An Antibody Fv Against the Ribonuclease P Protein Component: A Worked Example

The target is the ribonuclease P protein component from Pseudomonadota.

Target sequence: MNGVPDTQPRSRFPRHKRLLTASDYQRVFQQPQKSGGRALTVLARPSGWELARLGLAIPRKQIRRAVERNRVKRLIRESFRRHQDLLRGLDVVVIGRSELAKKNTQGVFECLENHWRRVSDRCRGRGTC

Starting antibody, heavy and light variable domains, each numbered sequentially along its own chain: VH: DVQLKQSGPGLVQPSQSLSITCTVSGFSLTSHNVHWVRQSPGKGLEWLGVINTLDRIEYNAAFISRLTISKDNSKSQVFFKMNSLQANDTGIYYCGRAYTSQRMDYWGQGTSVTVSS VL: DIQMTQTTSSLSASLGDRVTISCRASQDVEKYLNWYQQKPDGTVKLLIYYAKNLQSGVPSRFSGSGSGTDYSLTISNLEQEDIATYFCQQSLDFPYTFGGGTKLEIK

Predicted starting complex, target first:
């Protein structure tokens, strides 16, 4: 028995994986662990929740072309999804810079993996000064 | 032994407030989250909210305008206050412990609440 | 909100039977699906978490299965103490929602 068309979309990036409000972002900005470079900055903070959540800040002033902003957002979300175990328990914000749009896909993934690990280590107390 | 012991009134007048204290033992409020759930004849089990180990709170949006959850880690107490009760708020209110997989592995005994007409 | 549906509201079975209780989610809950037992006196006990993991102290005659939107609780070798109402709950996304329950009676 085939049902009616499935109107429920299968989302790779559902709302439980996202920072949803300005307050969510502000909490990360207040006391983050940080890892930055020319292409992007990753901020992270323990949330008290089990699942990791991602917020994106890809300013038009840094990446003016919409197609490039959408490309880098897609790559960041894909990398985040692949690193859920590493990022467990963290609220994470990625801030994009103009250099990010110039990187190829492999370069973006390698950059993000390094930053994910560094902020995760710092949130667990391994990288504290 | 893990226990969650609930106190609070059983009979509430319409438009009054409900206050329940959940006193926990056998674990720390800094290591486990505490959830609130109610059971009513008309709506079954409803999740009301959670307070986590870092004092962050999530509320069911249907209740956020009249529900406050708080805790005192040093006293091992979680507080539940809901304002403006009506007859359809009659039910049994539970607190419960959770940690991984966001499961409630230990439940309080329940607080039976009747909102008289 | 993610809706949880238990289409069977009550179920009668004989001692020693194998029963299966179904639960359907309105969207993929990624195995963040728990099963609870509520006894007639109102006490509630966790049976299964993360779809198929047996909670400590729960008899091995209880088992869980499923993925995506479709989940099941199976009770083998039904015993008198299994008279209860069984609820599924998704714990993936707020608000955490429950199924309507399945009341199990022994005939």
């Amino acid at each position: 028995m085939n049902g009616v068309p499935d109107t429920q979309p299968r989302s790779r990036f559902p709302r439980h994986k996202r920072l949803l409000t300005a307050s969510d972002y502000q909490r990360v900005f207040q006391q983050p662990q940080k890892s930055g470079g020319r292409a992007l900055t990753v901020l992270a903070r323990p949330s008290g929740w089990e699942l990791a959540r991602l917020g994106l800040a890809i300013p038009r002033k840094q990446i003016r072309r919409a197609v490039e902003r959408n490309r880098v957002k897609r790559l960041i979300r894909e990398s985040f999804r692949r690193h859920q175990d590493l990022l467990r328990g963290l609220d994470v914000v990625v801030i994009g810079r103009s250099e990010l749009a110039k990187k190829n896909t492999q370069g973006v993934f390698e950059c993000l993996e390094n930053h994910w690990r560094r902020v995760s280590d710092r949130c667990r107390g391994r990288g504290t000064c | 032994d893990v226990q969650l012991k609930q106190s609070g009134p059983g009979l509430v007048q319409p438009s009054q407030s409900l206050s329940i204290t959940c006193t926990v033992s056998g674990f720390s409020l800094t290591s486990h989250n505490v959830h609130w759930v109610r059971q009513s004849p008309g709506k079954g089990l409803e999740w009301l909210g959670v307070i986590n180990t870092l004092d962050r709170i999530e509320y069911n949006a249907a209740f956020i305008s009249r529900l406050t959850i708080s805790k005192d880690n040093s006293k091992s107490q979680v507080f539940f206050k809901m304002n403006s009760l009506q007859a359809n708020d009659t039910g049994i209110y539970y607190c419960g412990r959770a940690y991984t997989s966001q499961r409630m592995d230990y439940w309080g005994q329940g607080t039976s609440v009747t909102v008289s007409s | 909100d993610i809706q949880m549906t238990q289409t069977t509201s009550s179920l009668s079975a004989s001692l020693g039977d194998r029963v299966t209780i179904s639960c359907r989610a309105s969207q993929d809950v990624e195995k963040y699906l728990n099963w609870y037992q509520q006894k007639p006196d109102g006490t509630v006990k966790l049976l299964i978490y993360y779809a198929k993991n047996l909670q400590s102290g729960v008899p091995s005659r209880f088992s869980g299965s499923g993925s995506g939107t479709d989940y099941s609780l199976t009770i083998s070798n039904l015993e008198q103490e299994d008279i209860a109402t069984y609820f599924c709950q998704q714990s993936l996304d707020f608000p955490y929602t429950f199924g309507g329950g399945t009341k199990l009676e022994i005939k």

Every structure and every outcome below was computed; no binding was measured in the laboratory.

1. As a result of light-chain Y32W, predicted affinity toward the target was lost relative to the baseline, here the starting design. Position 32 lies in CDR-L1, where Y32 made only slight contact with target E50 and L51. W32 was modelled resting firmly against both, so the contacts alone do not explain the loss. One inference is that the bulkier ring cost more to accommodate than its extra contact returned. Y32 stayed.

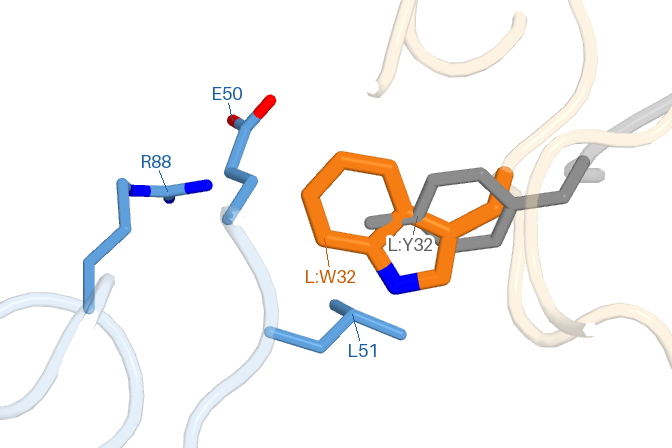
Light-chain Y32W beside target E50, L51 and R88, with the old side chain in gray, the new one in orange and the target in blue. Each close-up shows one of several predicted models, with close polar atoms joined by dashes; only those that persist from model to model count as bonds in the text.

2. By the model's reckoning, the heavy-chain T53K variant was a stronger binder than the baseline. In CDR-H2, T53 had only grazed target G48, whereas K53 lay well against it. The likely reason is length: lysine reaches farther than threonine. Changes also appeared on the light chain, where E30 formed a hydrogen bond with target H16 and Y32 settled against target L51. K53 was carried into the new baseline.

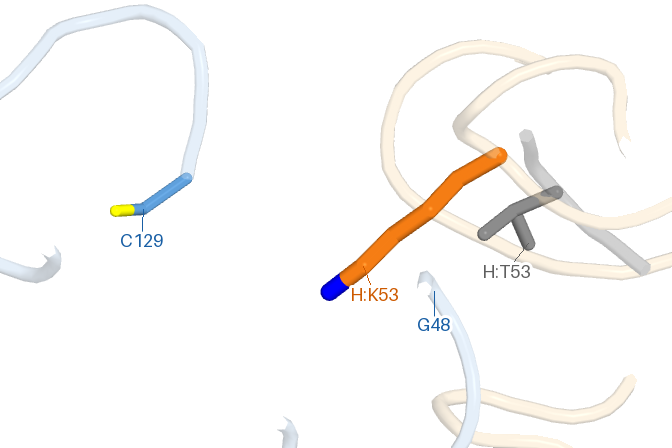
Heavy-chain T53K beside target G48 and C129.

3. For light-chain Q27R, predicted binding to the target was steady. Q27, in CDR-L1, had no lasting contact with the target, and neither did R27. A replacement that meets nothing on the target has little means of changing the interface directly, which probably accounts for the result, even though a positive charge was added. The baseline kept Q27.

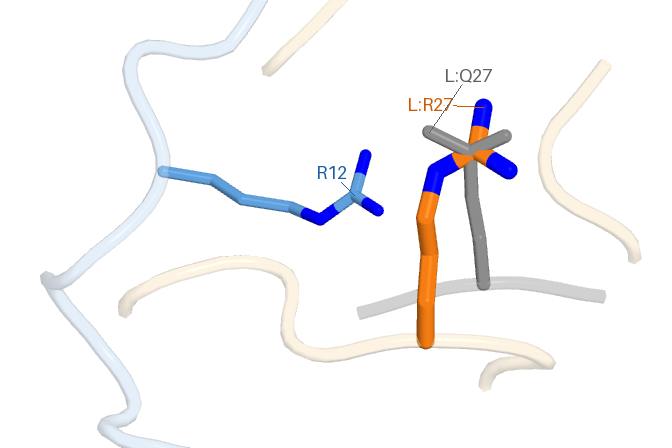
Light-chain Q27R, with target R12 shown nearby.

4. Here is the call for light-chain F94Y: predicted binding was down, and by a large margin. In CDR-L3, F94 lay against target W49, one aromatic ring meeting another. Y94 kept only a faint touch on W49, and the hydrogen bond between light-chain E30 and target H16 disappeared as well. Tyrosine differs from phenylalanine by a single hydroxyl, so the inference is that this contact tolerates added polarity poorly. F94 stayed.

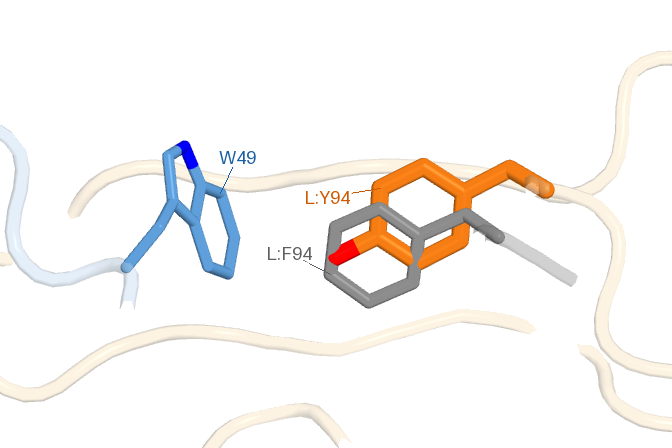
Light-chain F94Y beside target W49.

5. As a result of light-chain L92N, much predicted affinity toward the target was lost. L92, also in CDR-L3, had rested against target H16. The model could not place the N92 variant reliably, so its contacts cannot be described. Asparagine is polar where leucine is greasy, and the loss of that hydrophobic surface is a reasonable, though unconfirmed, explanation. The baseline kept L92.

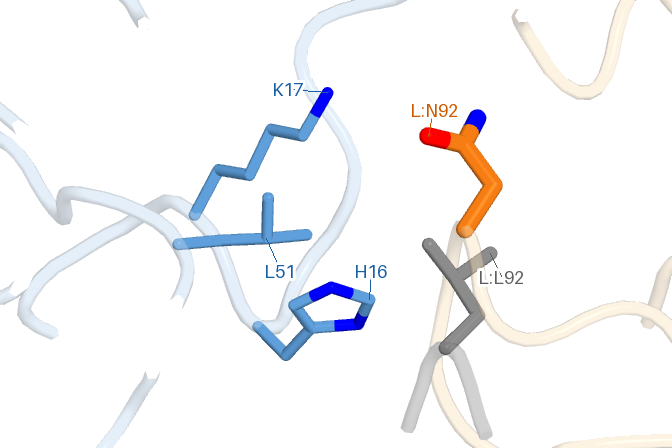
Light-chain L92N in the region of target H16, K17 and L51.

6. By the model's reckoning, the heavy-chain T100S variant was about as good a binder as the baseline. T100, in CDR-H3, touched target W49 and E50 only lightly. S100 kept a light touch on E50 and lost the one on W49. Serine is threonine without a methyl group, and the contact given up was probably too slight to matter. T100 stayed in the baseline.

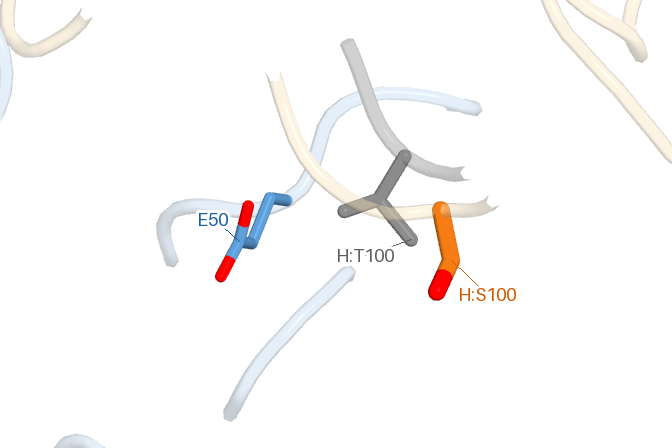
Heavy-chain T100S beside target E50.

7. For heavy-chain S101M/Q102H, predicted binding to the target was lower. Both positions belong to CDR-H3 and had touched target E50 lightly, with Q102 also reaching L51. In the variant, the backbone of M101 formed a hydrogen bond with E50, while H102 formed another with E50 and lay against both E50 and L51. These local gains do not explain the loss. The hydrogen bond between light-chain E30 and target H16 vanished, which may have contributed. Because the replacements came together, neither can be blamed alone, and neither was kept.

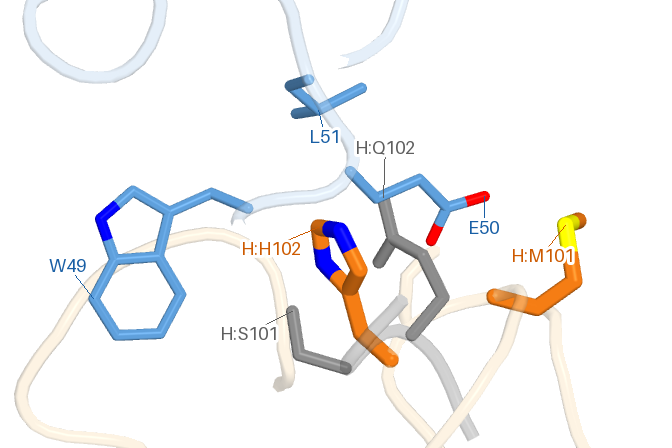
Heavy-chain S101M/Q102H beside target W49, E50 and L51.

8. Here is the call for heavy-chain N52L: predicted binding was down sharply. In CDR-H2, the side chain of N52 formed a hydrogen bond with the backbone of target S47 and lay against G48 and W49. No trustworthy placement emerged for the L52 variant, so its real contacts are unknown. What is certain is that leucine's side chain cannot form hydrogen bonds, and losing that one is the likeliest cause. N52 stayed.

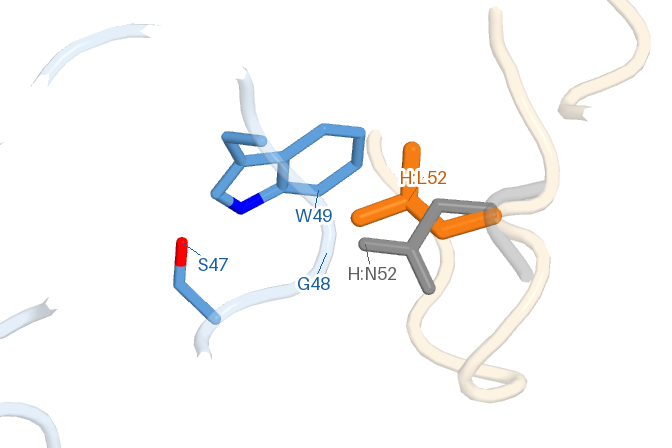
Heavy-chain N52L, with the variant laid onto the earlier design's pose, beside target S47, G48 and W49.

9. As a result of heavy-chain N33D, predicted affinity toward the target was neither gained nor lost to any clear degree. N33, in CDR-H1, brushed target G48 and W49; D33 brushed only G48. Nearby, the side chain of K53 gained a hydrogen bond to the backbone of G48 and R56 came to rest on W49, but R56 lost its hydrogen bond to the backbone of S47. These shifts may simply have offset one another. The baseline kept N33.

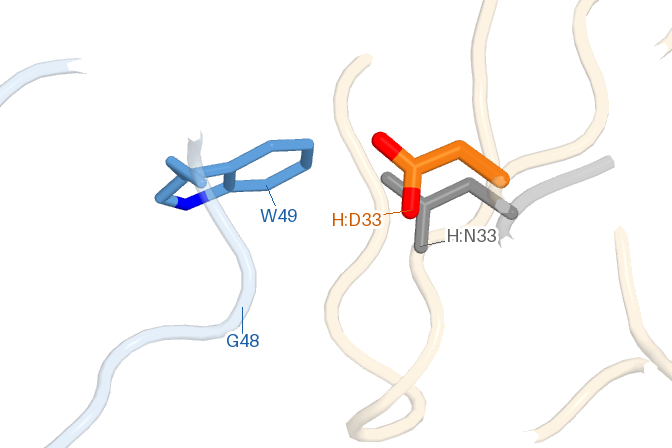
Heavy-chain N33D beside target G48 and W49.

10. By the model's reckoning, the heavy-chain K53D variant was a far weaker binder than the baseline. This replacement revisited the lysine adopted in round 2. K53 had lain along target G48, whereas D53 only skimmed it. Heavy-chain Q102 gained contact with target W49, but that did not make up the difference. Aspartate is much shorter than lysine, so lost reach fits both rounds, although the reversed charge may also count. K53 stayed.

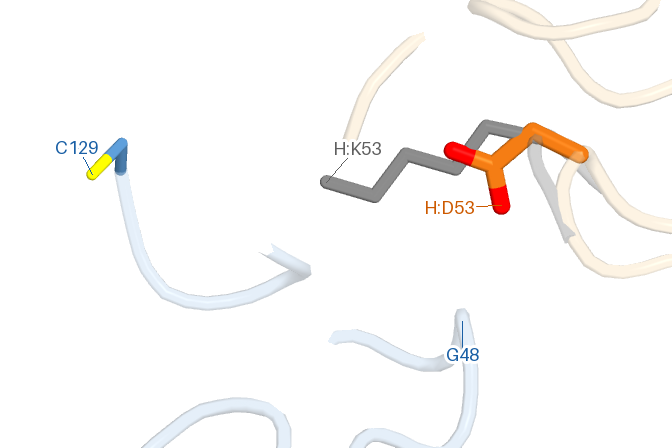
Heavy-chain K53D beside target G48 and C129.

11. For heavy-chain R56Y, predicted binding to the target was lower. R56, in CDR-H2, formed a salt bridge with target D91, gave a side-chain hydrogen bond to the backbone of S47 and lay against R27, despite the nearby positive charges of R27 and R53. Y56 kept contact with R27 and touched S47, but the salt bridge and the hydrogen bond were gone. Tyrosine carries no positive charge to pair with D91, which plausibly explains the loss. R56 stayed.

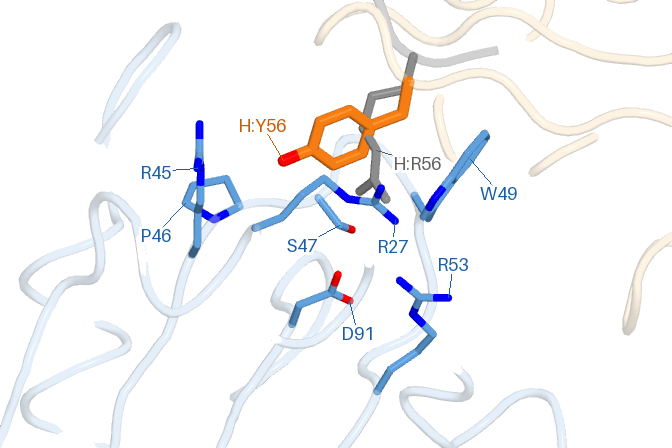
Heavy-chain R56Y among target R27, R45, P46, S47, W49, R53 and D91.

12. Here is the call for heavy-chain T100R/light-chain L92I: predicted binding was up. R100 sat near target R88, a pairing of like charges that offers no obvious benefit. I92 kept the contact with target H16 and added one with L51, and light-chain E30 formed a salt bridge with target K17. The retained hydrophobic character at position 92 may have helped, but the two replacements were never separated, so the credit cannot be assigned. Both entered the new baseline.

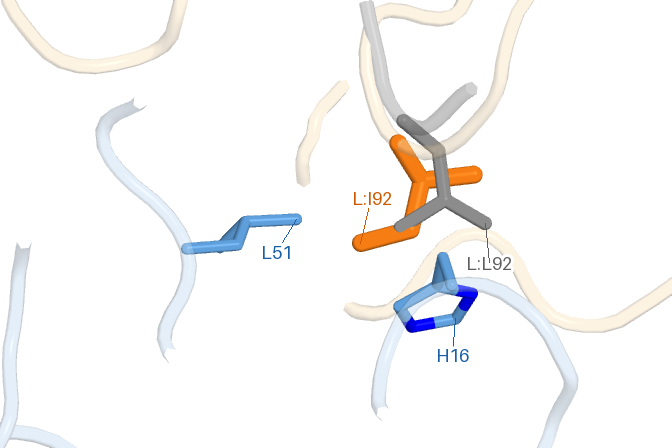
Light-chain L92I, from the T100R/L92I pair, beside target H16 and L51.

13. As a result of heavy-chain L54N, predicted affinity toward the target was lost. L54, in CDR-H2, had covered target P46, S47 and G48. N54 still met S47 and G48 but no longer P46. Heavy-chain R56 gained contact with S47, while light-chain I92 lost its contact with L51. Asparagine is more polar than leucine and suits a proline surface less well, a likely reason for the drop. L54 stayed.

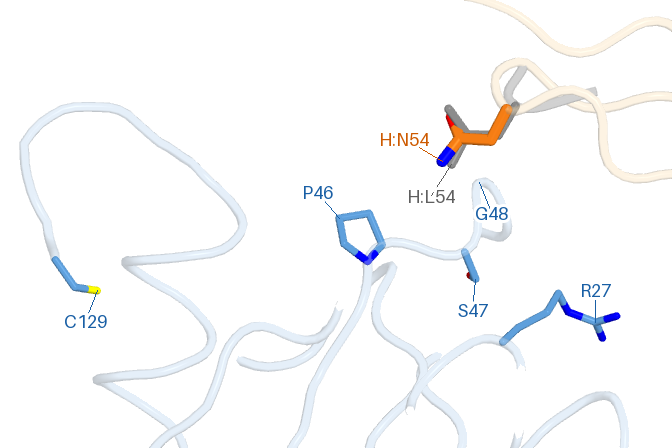
Heavy-chain L54N beside target R27, P46, S47, G48 and C129.

14. By the model's reckoning, the heavy-chain A98Q variant was a stronger binder than the baseline. A98, in CDR-H3, had no lasting contact with the target, and Q98 made only a light one with E50. Elsewhere, the side chain of N33 formed a hydrogen bond with the backbone of G48 and Q102 settled against L51, while I92 lost L51. The gain may owe more to these neighbouring shifts than to Q98's own touch, but the contacts do not settle it. Q98 was carried forward.

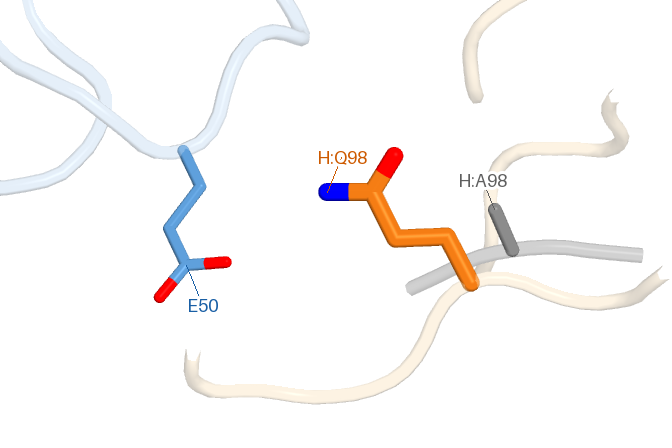
Heavy-chain A98Q beside target E50.

The design from round 14 was the best overall, and its predicted binding was far stronger than the starting antibody's. It carries heavy-chain T53K, T100R and A98Q, and light-chain L92I.

Final antibody, heavy and light variable domains: VH: DVQLKQSGPGLVQPSQSLSITCTVSGFSLTSHNVHWVRQSPGKGLEWLGVINKLDRIEYNAAFISRLTISKDNSKSQVFFKMNSLQANDTGIYYCGRQYRSQRMDYWGQGTSVTVSS VL: DIQMTQTTSSLSASLGDRVTISCRASQDVEKYLNWYQQKPDGTVKLLIYYAKNLQSGVPSRFSGSGSGTDYSLTISNLEQEDIATYFCQQSIDFPYTFGGGTKLEIK

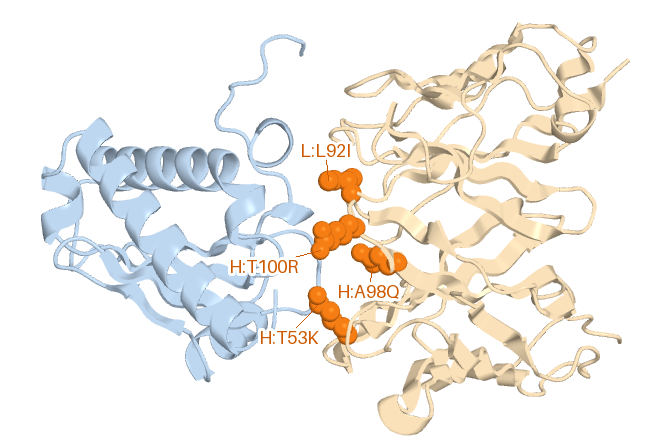
The whole final complex, with the target in pale blue, the antibody in pale orange and the side chains that differ from the start as orange spheres.

What this target wants from a binder

The predictions favor a heavy chain that follows the target's loop from P46 to E50. At heavy-chain 52, they favor an asparagine that can hydrogen-bond to the loop's backbone; leucine was strongly disfavored. At 53, they favor a long lysine over threonine or aspartate. At 54, leucine is preferred to asparagine beside P46, and at 56, arginine is preferred to tyrosine, probably for its pairing with D91.

On the light chain, position 94 favors phenylalanine against W49, without tyrosine's hydroxyl. Position 92 favors a hydrophobic side chain against H16: asparagine fared badly, while isoleucine appeared in an improved design, though only alongside T100R. Tyrosine is favored over tryptophan at 32.

Some lessons stay open. Glutamine at heavy-chain 98 was favored for reasons the contacts leave unclear, and the share due to arginine at 100 is unknown. The main things to avoid are polar groups in the greasy contacts, the loss of side chains that bond to the loop or to D91, and the assumption that more contact always means better predicted binding.